Mutational analysis of a minibinder against a Deinococcus radiophilus MGMT family protein

The target is an MGMT family protein from Deinococcus radiophilus.

Target sequence: MTRDAEFRRRILDLVARIPRGRVMTYGQLALLAGQPGAARQAGYVMNSLQGGDHGLPWQRVVNAQGRISTTKIGLGDLQLALLIHDGVDFDSSGRLNLSERQWWPEEAQEGGTPTLF

Starting binder sequence: MSEKEKREEQRRLIREVIERFLKSKELVRKNFPSDNPETKSFISAADKAIGLLKAADERLKRAQ

This is the structural model for those sequences.
Amino acid sequence: MTRDAEFRRRILDLVARIPRGRVMTYGQLALLAGQPGAARQAGYVMNSLQGGDHGLPWQRVVNAQGRISTTKIGLGDLQLALLIHDGVDFDSSGRLNLSERQWWPEEAQEGGTPTLF
Amino acid sequence: MSEKEKREEQRRLIREVIERFLKSKELVRKNFPSDNPETKSFISAADKAIGLLKAADERLKRAQ
């Protein structure tokens, strides 16, 4: 398996595990998938999932500011609708509260990884 | 911000997003044939999203 294919696989595995009402950031995904600082590349993986009929909770990934950065027409609003349905609140500037909503899988919490996004 | 103020802010956002979906549906219908599969798929997704948003708004209304 190539490095890119393994990175994608790890991203998909992480996304599949995000609980309803919680989110992860692109930088967090990149870090936990073994490529710290590769948030843009995690974004490319997520772009391939948006709007697809794969059953993965793709809506649960946001940027480091707690904002939806999906740019394809209609998909950003779809992501917002899905997150609101998940029970996530957004303020008037379009930001969710990452301190409340950001999810770290149990194995990452034991490592004490700082929130760097 | 109080819990009541947070709920009202969320309800305003929900209505804004519903309006954006309605405008997008109008634009898509105006610019693309009605039998276009991508157009049908977008309209269906938008209608589903609007339904979910209306349910969320109603839930927030009753939480007052």
């Amino acid at each position: 398996m190539t490095r890119d294919a393994e990175f994608r696989r790890r991203i998909l595995d992480l996304v599949a595990r995000i609980p309803r009402g919680r989110v992860m950031t692109y930088g967090q995904l990149a870090l936990l998938a073994g490529q710290p600082g590769a948030a843009r590349q995690a974004g490319y993986v997520m772009n391939s999932l948006q709007g697809g009929d794969h059953g993965l909770p793709w809506q649960r990934v946001v940027n480091a500011q707690g904002r939806i950065s999906t740019t394809k027409i209609g998909l950003g609003d779809l992501q917002l609708a899905l997150l609101i349905h998940d029970g996530v609140d957004f303020d008037s500037s379009g930001r969710l509260n990452l301190s409340e909503r950001q999810w770290w899988p149990e194995e990452a919490q034991e490592g004490g990884t700082p929130t760097l996004f | 911000m109080s819990e009541k103020e947070k709920r009202e802010e969320q309800r305003r956002l929900i209505r804004e997003v519903i309006e954006r979906f309605l405008k997008s549906k109008e634009l898509v219908r105006k610019n693309f044939p009605s039998d276009n599969p991508e157009t049908k798929s977008f309209i269906s997704a938008a209608d589903k999203a609007i339904g979910l948003l209306k349910a969320a708004d109603e839930r927030l209304k009753r939480a007052q």

All structures and effects on binding described here are computational predictions, not measurements.

The first design carries V17N in binder helix 1, where Val17 rests against target Asp77 and Leu80. The mutation is predicted to be deleterious. No reliable binding mode emerges, possibly because a polar amide is a poor partner for the target leucine.

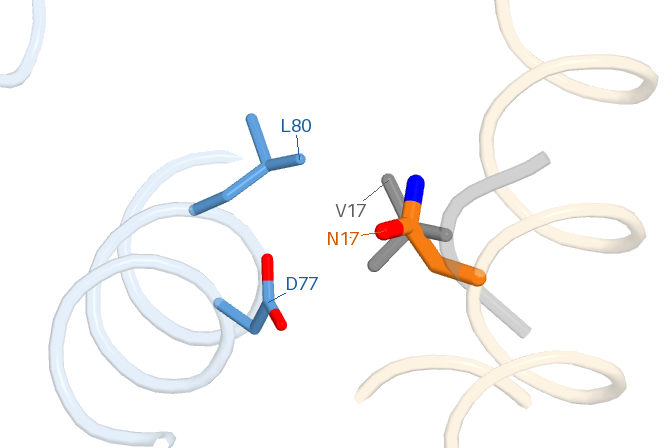
V17N beside target Asp77 and Leu80, with the old side chain in gray, the new one in orange and target residues in blue. Each close-up shows one of several predicted models, with close polar atoms joined by dashes; the description keeps to bonds found in a majority of the models.

Q10Y+V17F+L52T alters both helices. Besides Val17, it replaces Gln10, which touches target Asp89 and hydrogen-bonds to the backbone of Val88 and Phe90, and Leu52, which lies against target His85. The calculation disfavors the combination. The binder's placement is uncertain, and no single mutation can be blamed.

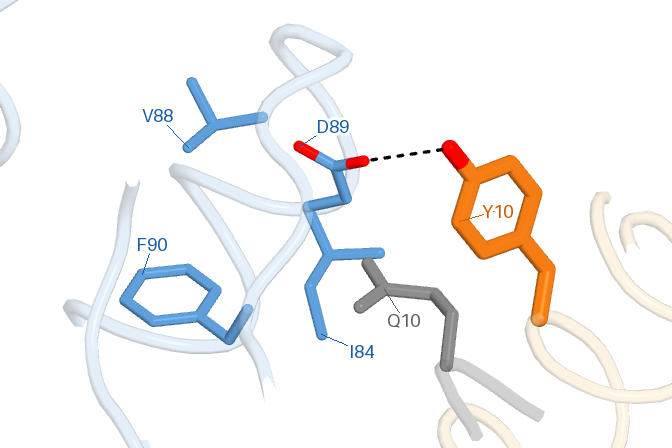
Q10Y with target Ile84, Val88, Asp89 and Phe90.

F21L replaces a helix 1 phenylalanine that contacts target Asp77 and Leu78. It is strongly favored by the calculation, and this design becomes the parent sequence. Leu21 retains only the Asp77 contact, but binder Leu13 now reaches target Ile84 and binder Leu27 reaches target Ile73. The smaller side chain probably lets the helix settle more closely along the target.

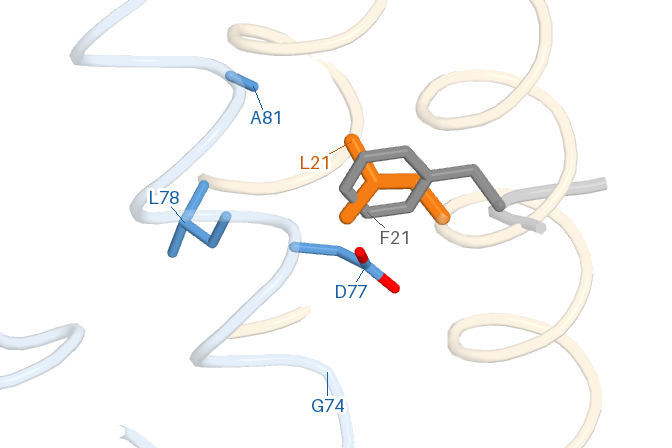
F21L with target Gly74, Asp77, Leu78 and Ala81.

In helix 2, L52I exchanges the leucine on target His85 for its isomer. The predicted effect is strongly deleterious. Ile52 still meets His85, but binder Leu13 and Ile14 both lose target Ile84. Branching nearer the backbone may, in this background, shift how the two helices sit.

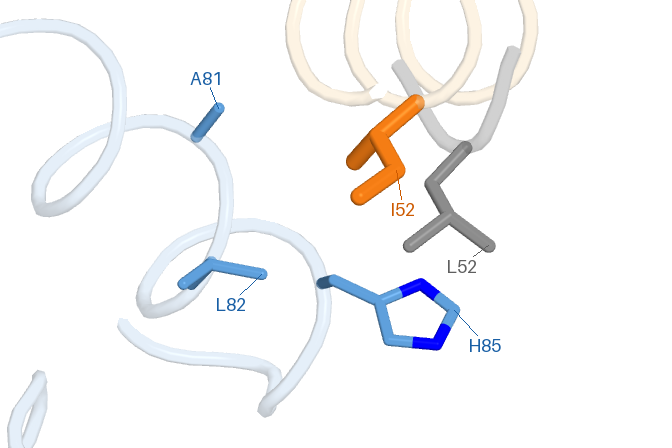
L52I with target Ala81, Leu82 and His85.

L53A shortens the neighboring leucine, which covers target Ala81 and Ile84. The calculation strongly disfavors it. Ala53 makes no persistent contact with the target, suggesting that a methyl group cannot reach this hydrophobic patch.

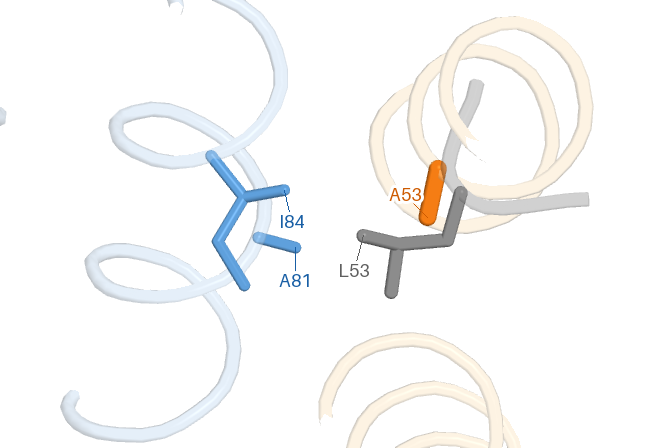
L53A with target Ala81 and Ile84.

E9A+Q10F+V17A lies entirely in helix 1. In the parent sequence, Glu9 and Gln10 hydrogen-bond to the backbone of target Ser92 and Val88, respectively, and Val17 contacts target Asp77 and Leu80. The set is predicted to be beneficial, and all three mutations are carried forward. Phe10 lies against target Ile84, Asp89 and Phe90, while Ala9 keeps Ser92 and Ala17 keeps Asp77. Binder Ala49 gains target Leu78, although binder Leu13 loses Ile84 and Phe90, and binder Leu53 loses Ile84. The broad aromatic contact plausibly outweighs these losses, but its contribution is not isolated.

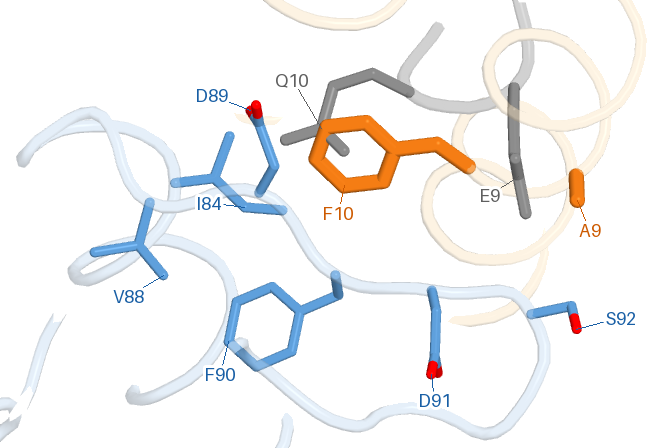
Q10F and E9A with target Ile84 and Val88 through Ser92.

L27F+F42A+L52Q changes the binder residues that touch target Ile73, Gly74 and His85, respectively. This design is strongly disfavored by the calculation. It yields no dependable complex, so the cause is unclear, though losing nonpolar surface at binder positions 42 and 52 could contribute.

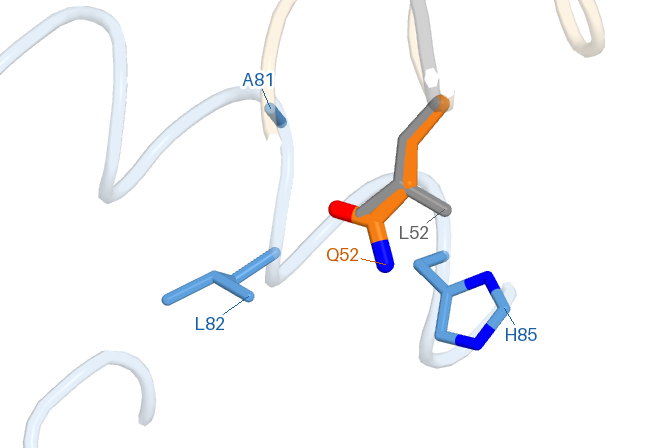
L52Q superimposed on the parent's pose, with target Ala81, Leu82 and His85.

L27I alone modifies the helix 1 leucine next to target Ile73. It is predicted to be neutral and is not retained. Ile27 makes the same contact, so this loop residue of the target appears to accept either isomer.

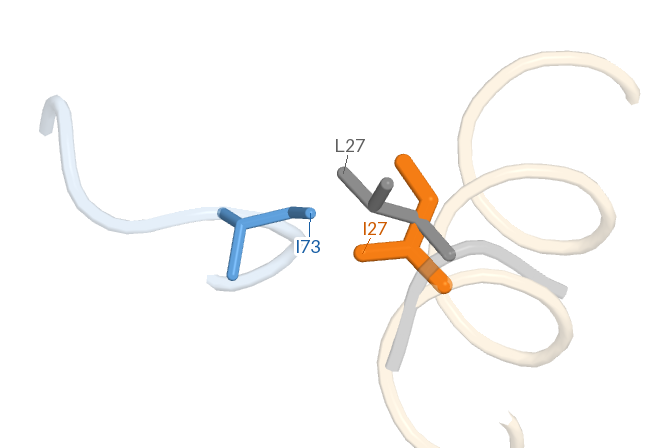
L27I with target Ile73.

S41N replaces a helix 2 serine that has no lasting contact with the target. The calculation neither favors nor disfavors it, and the parent sequence stands. Asn41 likewise finds no stable partner, which probably explains the indifference.

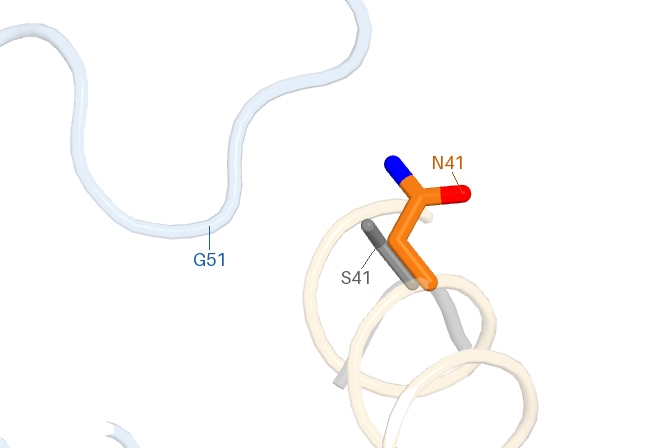
S41N with target Gly51.

M1Q+I14V+L52D affects the binder's first residue, which has no regular target contact, along with Ile14 on target Ile84 and Leu52 on target His85. Together the mutations are predicted to be highly deleterious. Gln1 only grazes target Ser92, Val14 scarcely reaches Ile84, and binder Ala49 loses target Leu78. Asp52 stays against His85 without forming a salt bridge. Thinner hydrophobic packing and the cost of desolvating a carboxylate are both plausible causes.

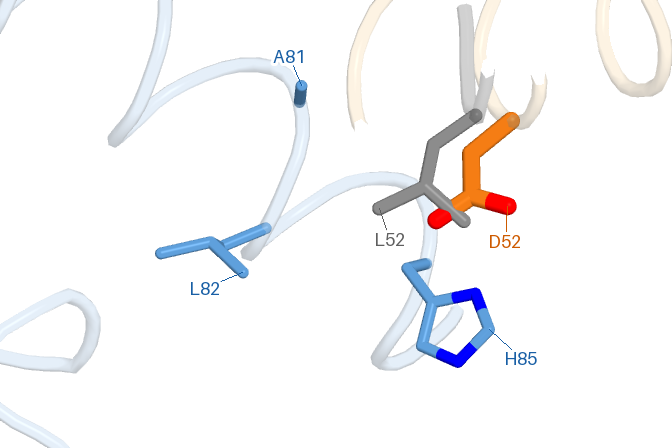
L52D with target Ala81, Leu82 and His85.

F10L+L52I+A56S replaces the ring lying on target Ile84, Asp89 and Phe90, the leucine on target His85, and a helix 2 alanine that brushes target Ile84. The calculation disfavors it by a wide margin. Leu10 holds only Phe90, Ile52 adds target Ala81, Ser56 remains marginal, and binder Leu27 loses target Ile73. Reduced coverage by position 10 may matter, but L52I was also disfavored alone in an earlier background.

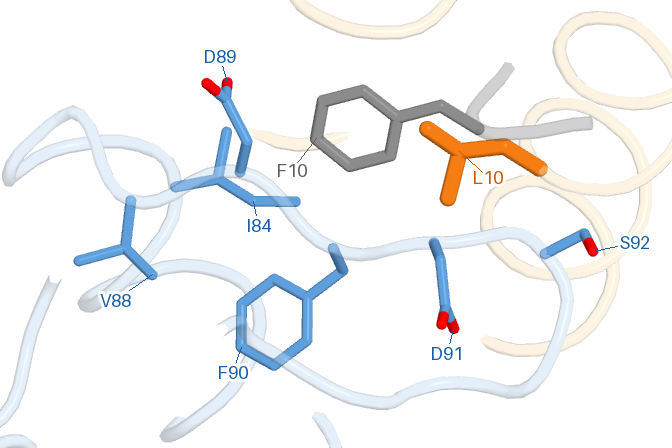
F10L with target Ile84 and Val88 through Ser92.

In S24E+A49S+L53E, the original binder residues contact target Ile73, Leu78 and Ala81, respectively. A large deleterious effect is predicted. The binder cannot be placed with confidence, perhaps because the new carboxylates face nonpolar residues on a surface that already carries acidic groups such as target Asp77.

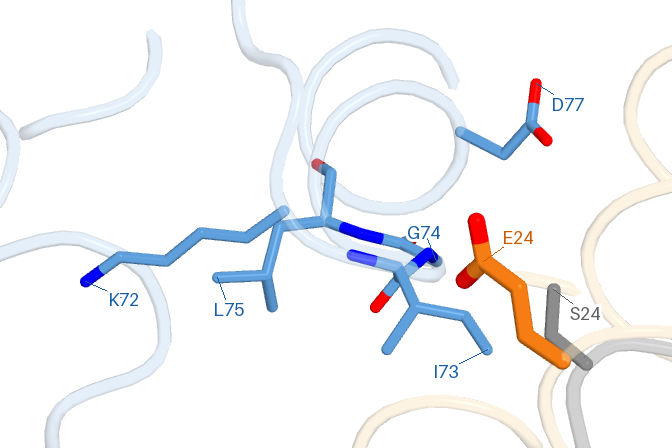
S24E superimposed on the parent's pose, with target Lys72 through Leu75 and Asp77.

S41Y+L52A+L53F changes the unengaged Ser41 and the adjacent helix 2 leucines that meet target His85 and Ala81. It is heavily disfavored by the calculation, and no well-defined complex results. Shrinking one leucine while enlarging the other may spoil the fit against the target helix.

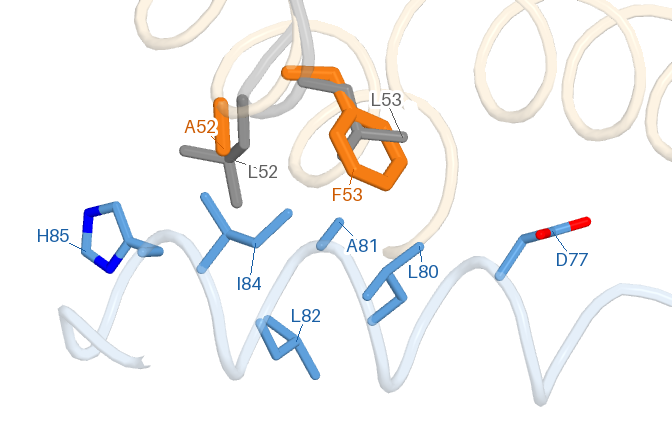
L53F and L52A with target Asp77, Leu80, Ala81, Leu82, Ile84 and His85.

F10I+R20Q+L21F replaces Phe10, on target Ile84, Asp89 and Phe90; Arg20, which forms a salt bridge with target Asp77; and Leu21, on target Gly74 and Asp77. The design is predicted to be strongly deleterious. Its binding mode is unresolved, but it removes both the ring and the positive charge and reverses the favored F21L, any of which could be costly.

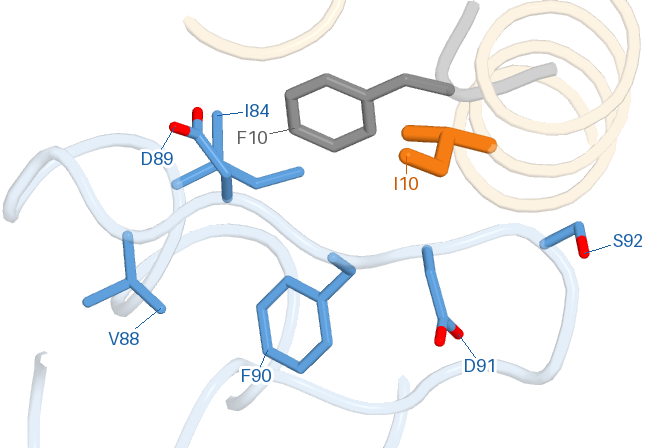
F10I with target Ile84 and Val88 through Ser92.

R20S+A49E+L52E substitutes the same arginine, together with Ala49 on target Leu78 and Leu52 on target His85. The calculation strongly disfavors it and gives no trustworthy pose. A likely reason is that target Asp77 loses its charge partner while new negative charges arrive beside a largely hydrophobic stretch of the target.

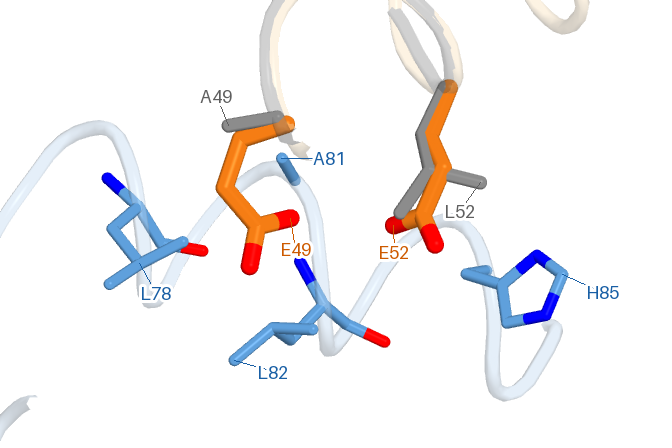
A49E and L52E superimposed on the parent's pose, with target Leu78, Ala81, Leu82 and His85.

L27I+L52I+A56K changes the leucines on target Ile73 and His85 and the alanine at the edge of target Ile84. This design is favored by the calculation and becomes the parent sequence. Lys56 lies along Ile84 and forms a salt bridge with target Asp89. Ile27 keeps Ile73 and Ile52 contacts target Ala81 and His85, while binder Ala49 loses target Leu78. Because L27I alone was neutral and earlier designs containing L52I were disfavored, the lysine is the likeliest source of the gain, although it is not tested alone.

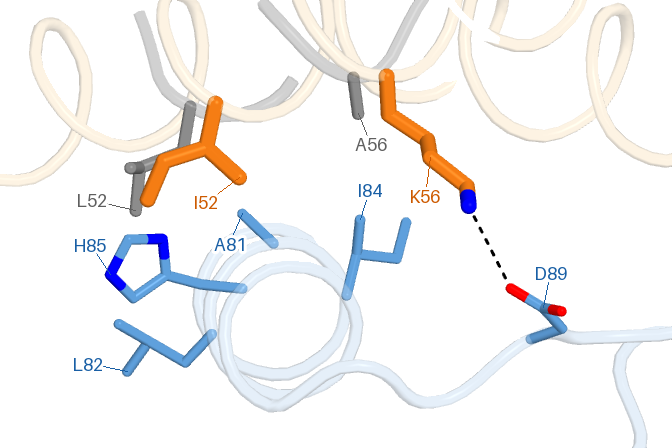
L52I and A56K with target Ala81, Leu82, Ile84, His85 and Asp89.

M1N+S24N+L53K involves Met1, now lightly touching target Ser92; Ser24, which skims target Ile73 and Gly74; and Leu53, seated on target Ala81. The mutations are predicted to be highly deleterious. There is no reliable complex to inspect, but placing a charge against Ala81 seems a more probable cause than the two peripheral changes.

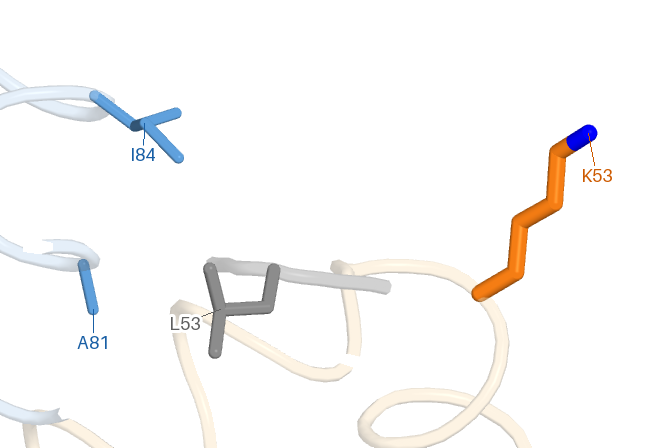
L53K superimposed on the parent's pose, with target Ala81 and Ile84.

F10V+S24A+L53W again replaces Ser24 and Leu53, along with the phenylalanine spanning target Ile84, Asp89 and Phe90. It is strongly disfavored by the calculation. The pose is uncertain; valine may cover too little of the target, and tryptophan may be too bulky beside target Ala81.

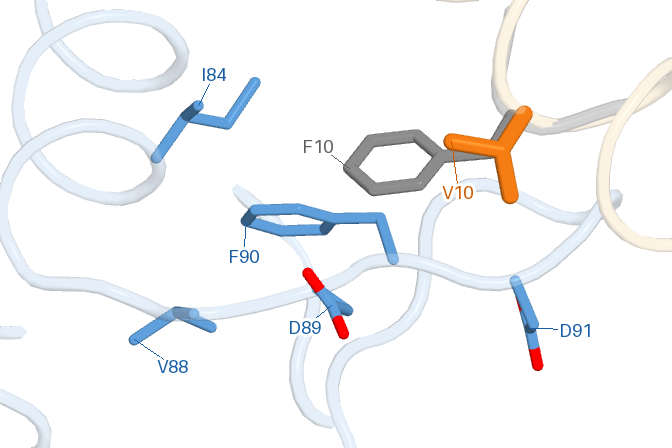
F10V superimposed on the parent's pose, with target Ile84 and Val88 through Asp91.

The best design overall carries E9A+Q10F+V17A+F21L+L27I+L52I+A56K. The calculation strongly favors it over the starting binder, and its interface is predicted with confidence.

Final binder sequence: MSEKEKREAFRRLIREAIERLLKSKEIVRKNFPSDNPETKSFISAADKAIGILKAKDERLKRAQ

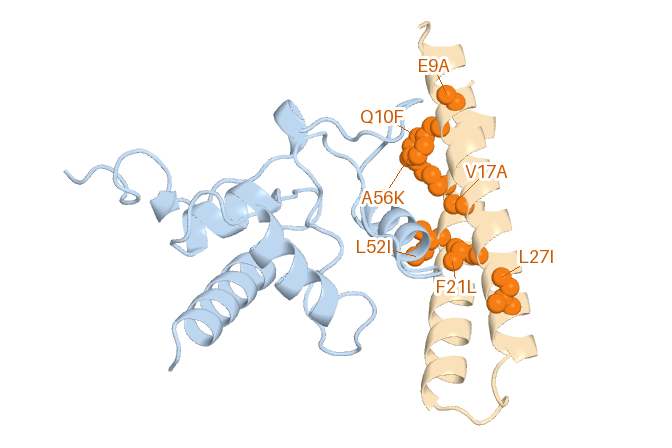
The final complex, with the target in pale blue, the binder in pale orange and side chains that differ from the start as orange spheres.

Against this target, the predictions favor a hydrophobic binder face with positive charges opposite two target aspartates: Arg20 for Asp77 and Lys56 for Asp89. On helix 1, they favor phenylalanine at position 10 against target Ile84, Asp89 and Phe90, aliphatic residues at 13 and 14 against target Leu80 and Ile84, a small nonpolar residue at 17, and leucine over phenylalanine at 21. Position 27 accepts leucine or isoleucine against target Ile73. On helix 2, they favor Leu53 against target Ala81 and a branched aliphatic residue at 52 against target His85, with isoleucine succeeding only alongside Ile27 and Lys56. Binder Phe42 and Ala45 add contacts with target Gly74 and Leu78.

Single mutations argue against asparagine at binder position 17 and alanine at 53. Less directly, because the evidence comes from combinations, the predictions disfavor polar or acidic residues at 49 and 52, charged or aromatic residues at 53, smaller aliphatic replacements for Phe10, and removal of Arg20.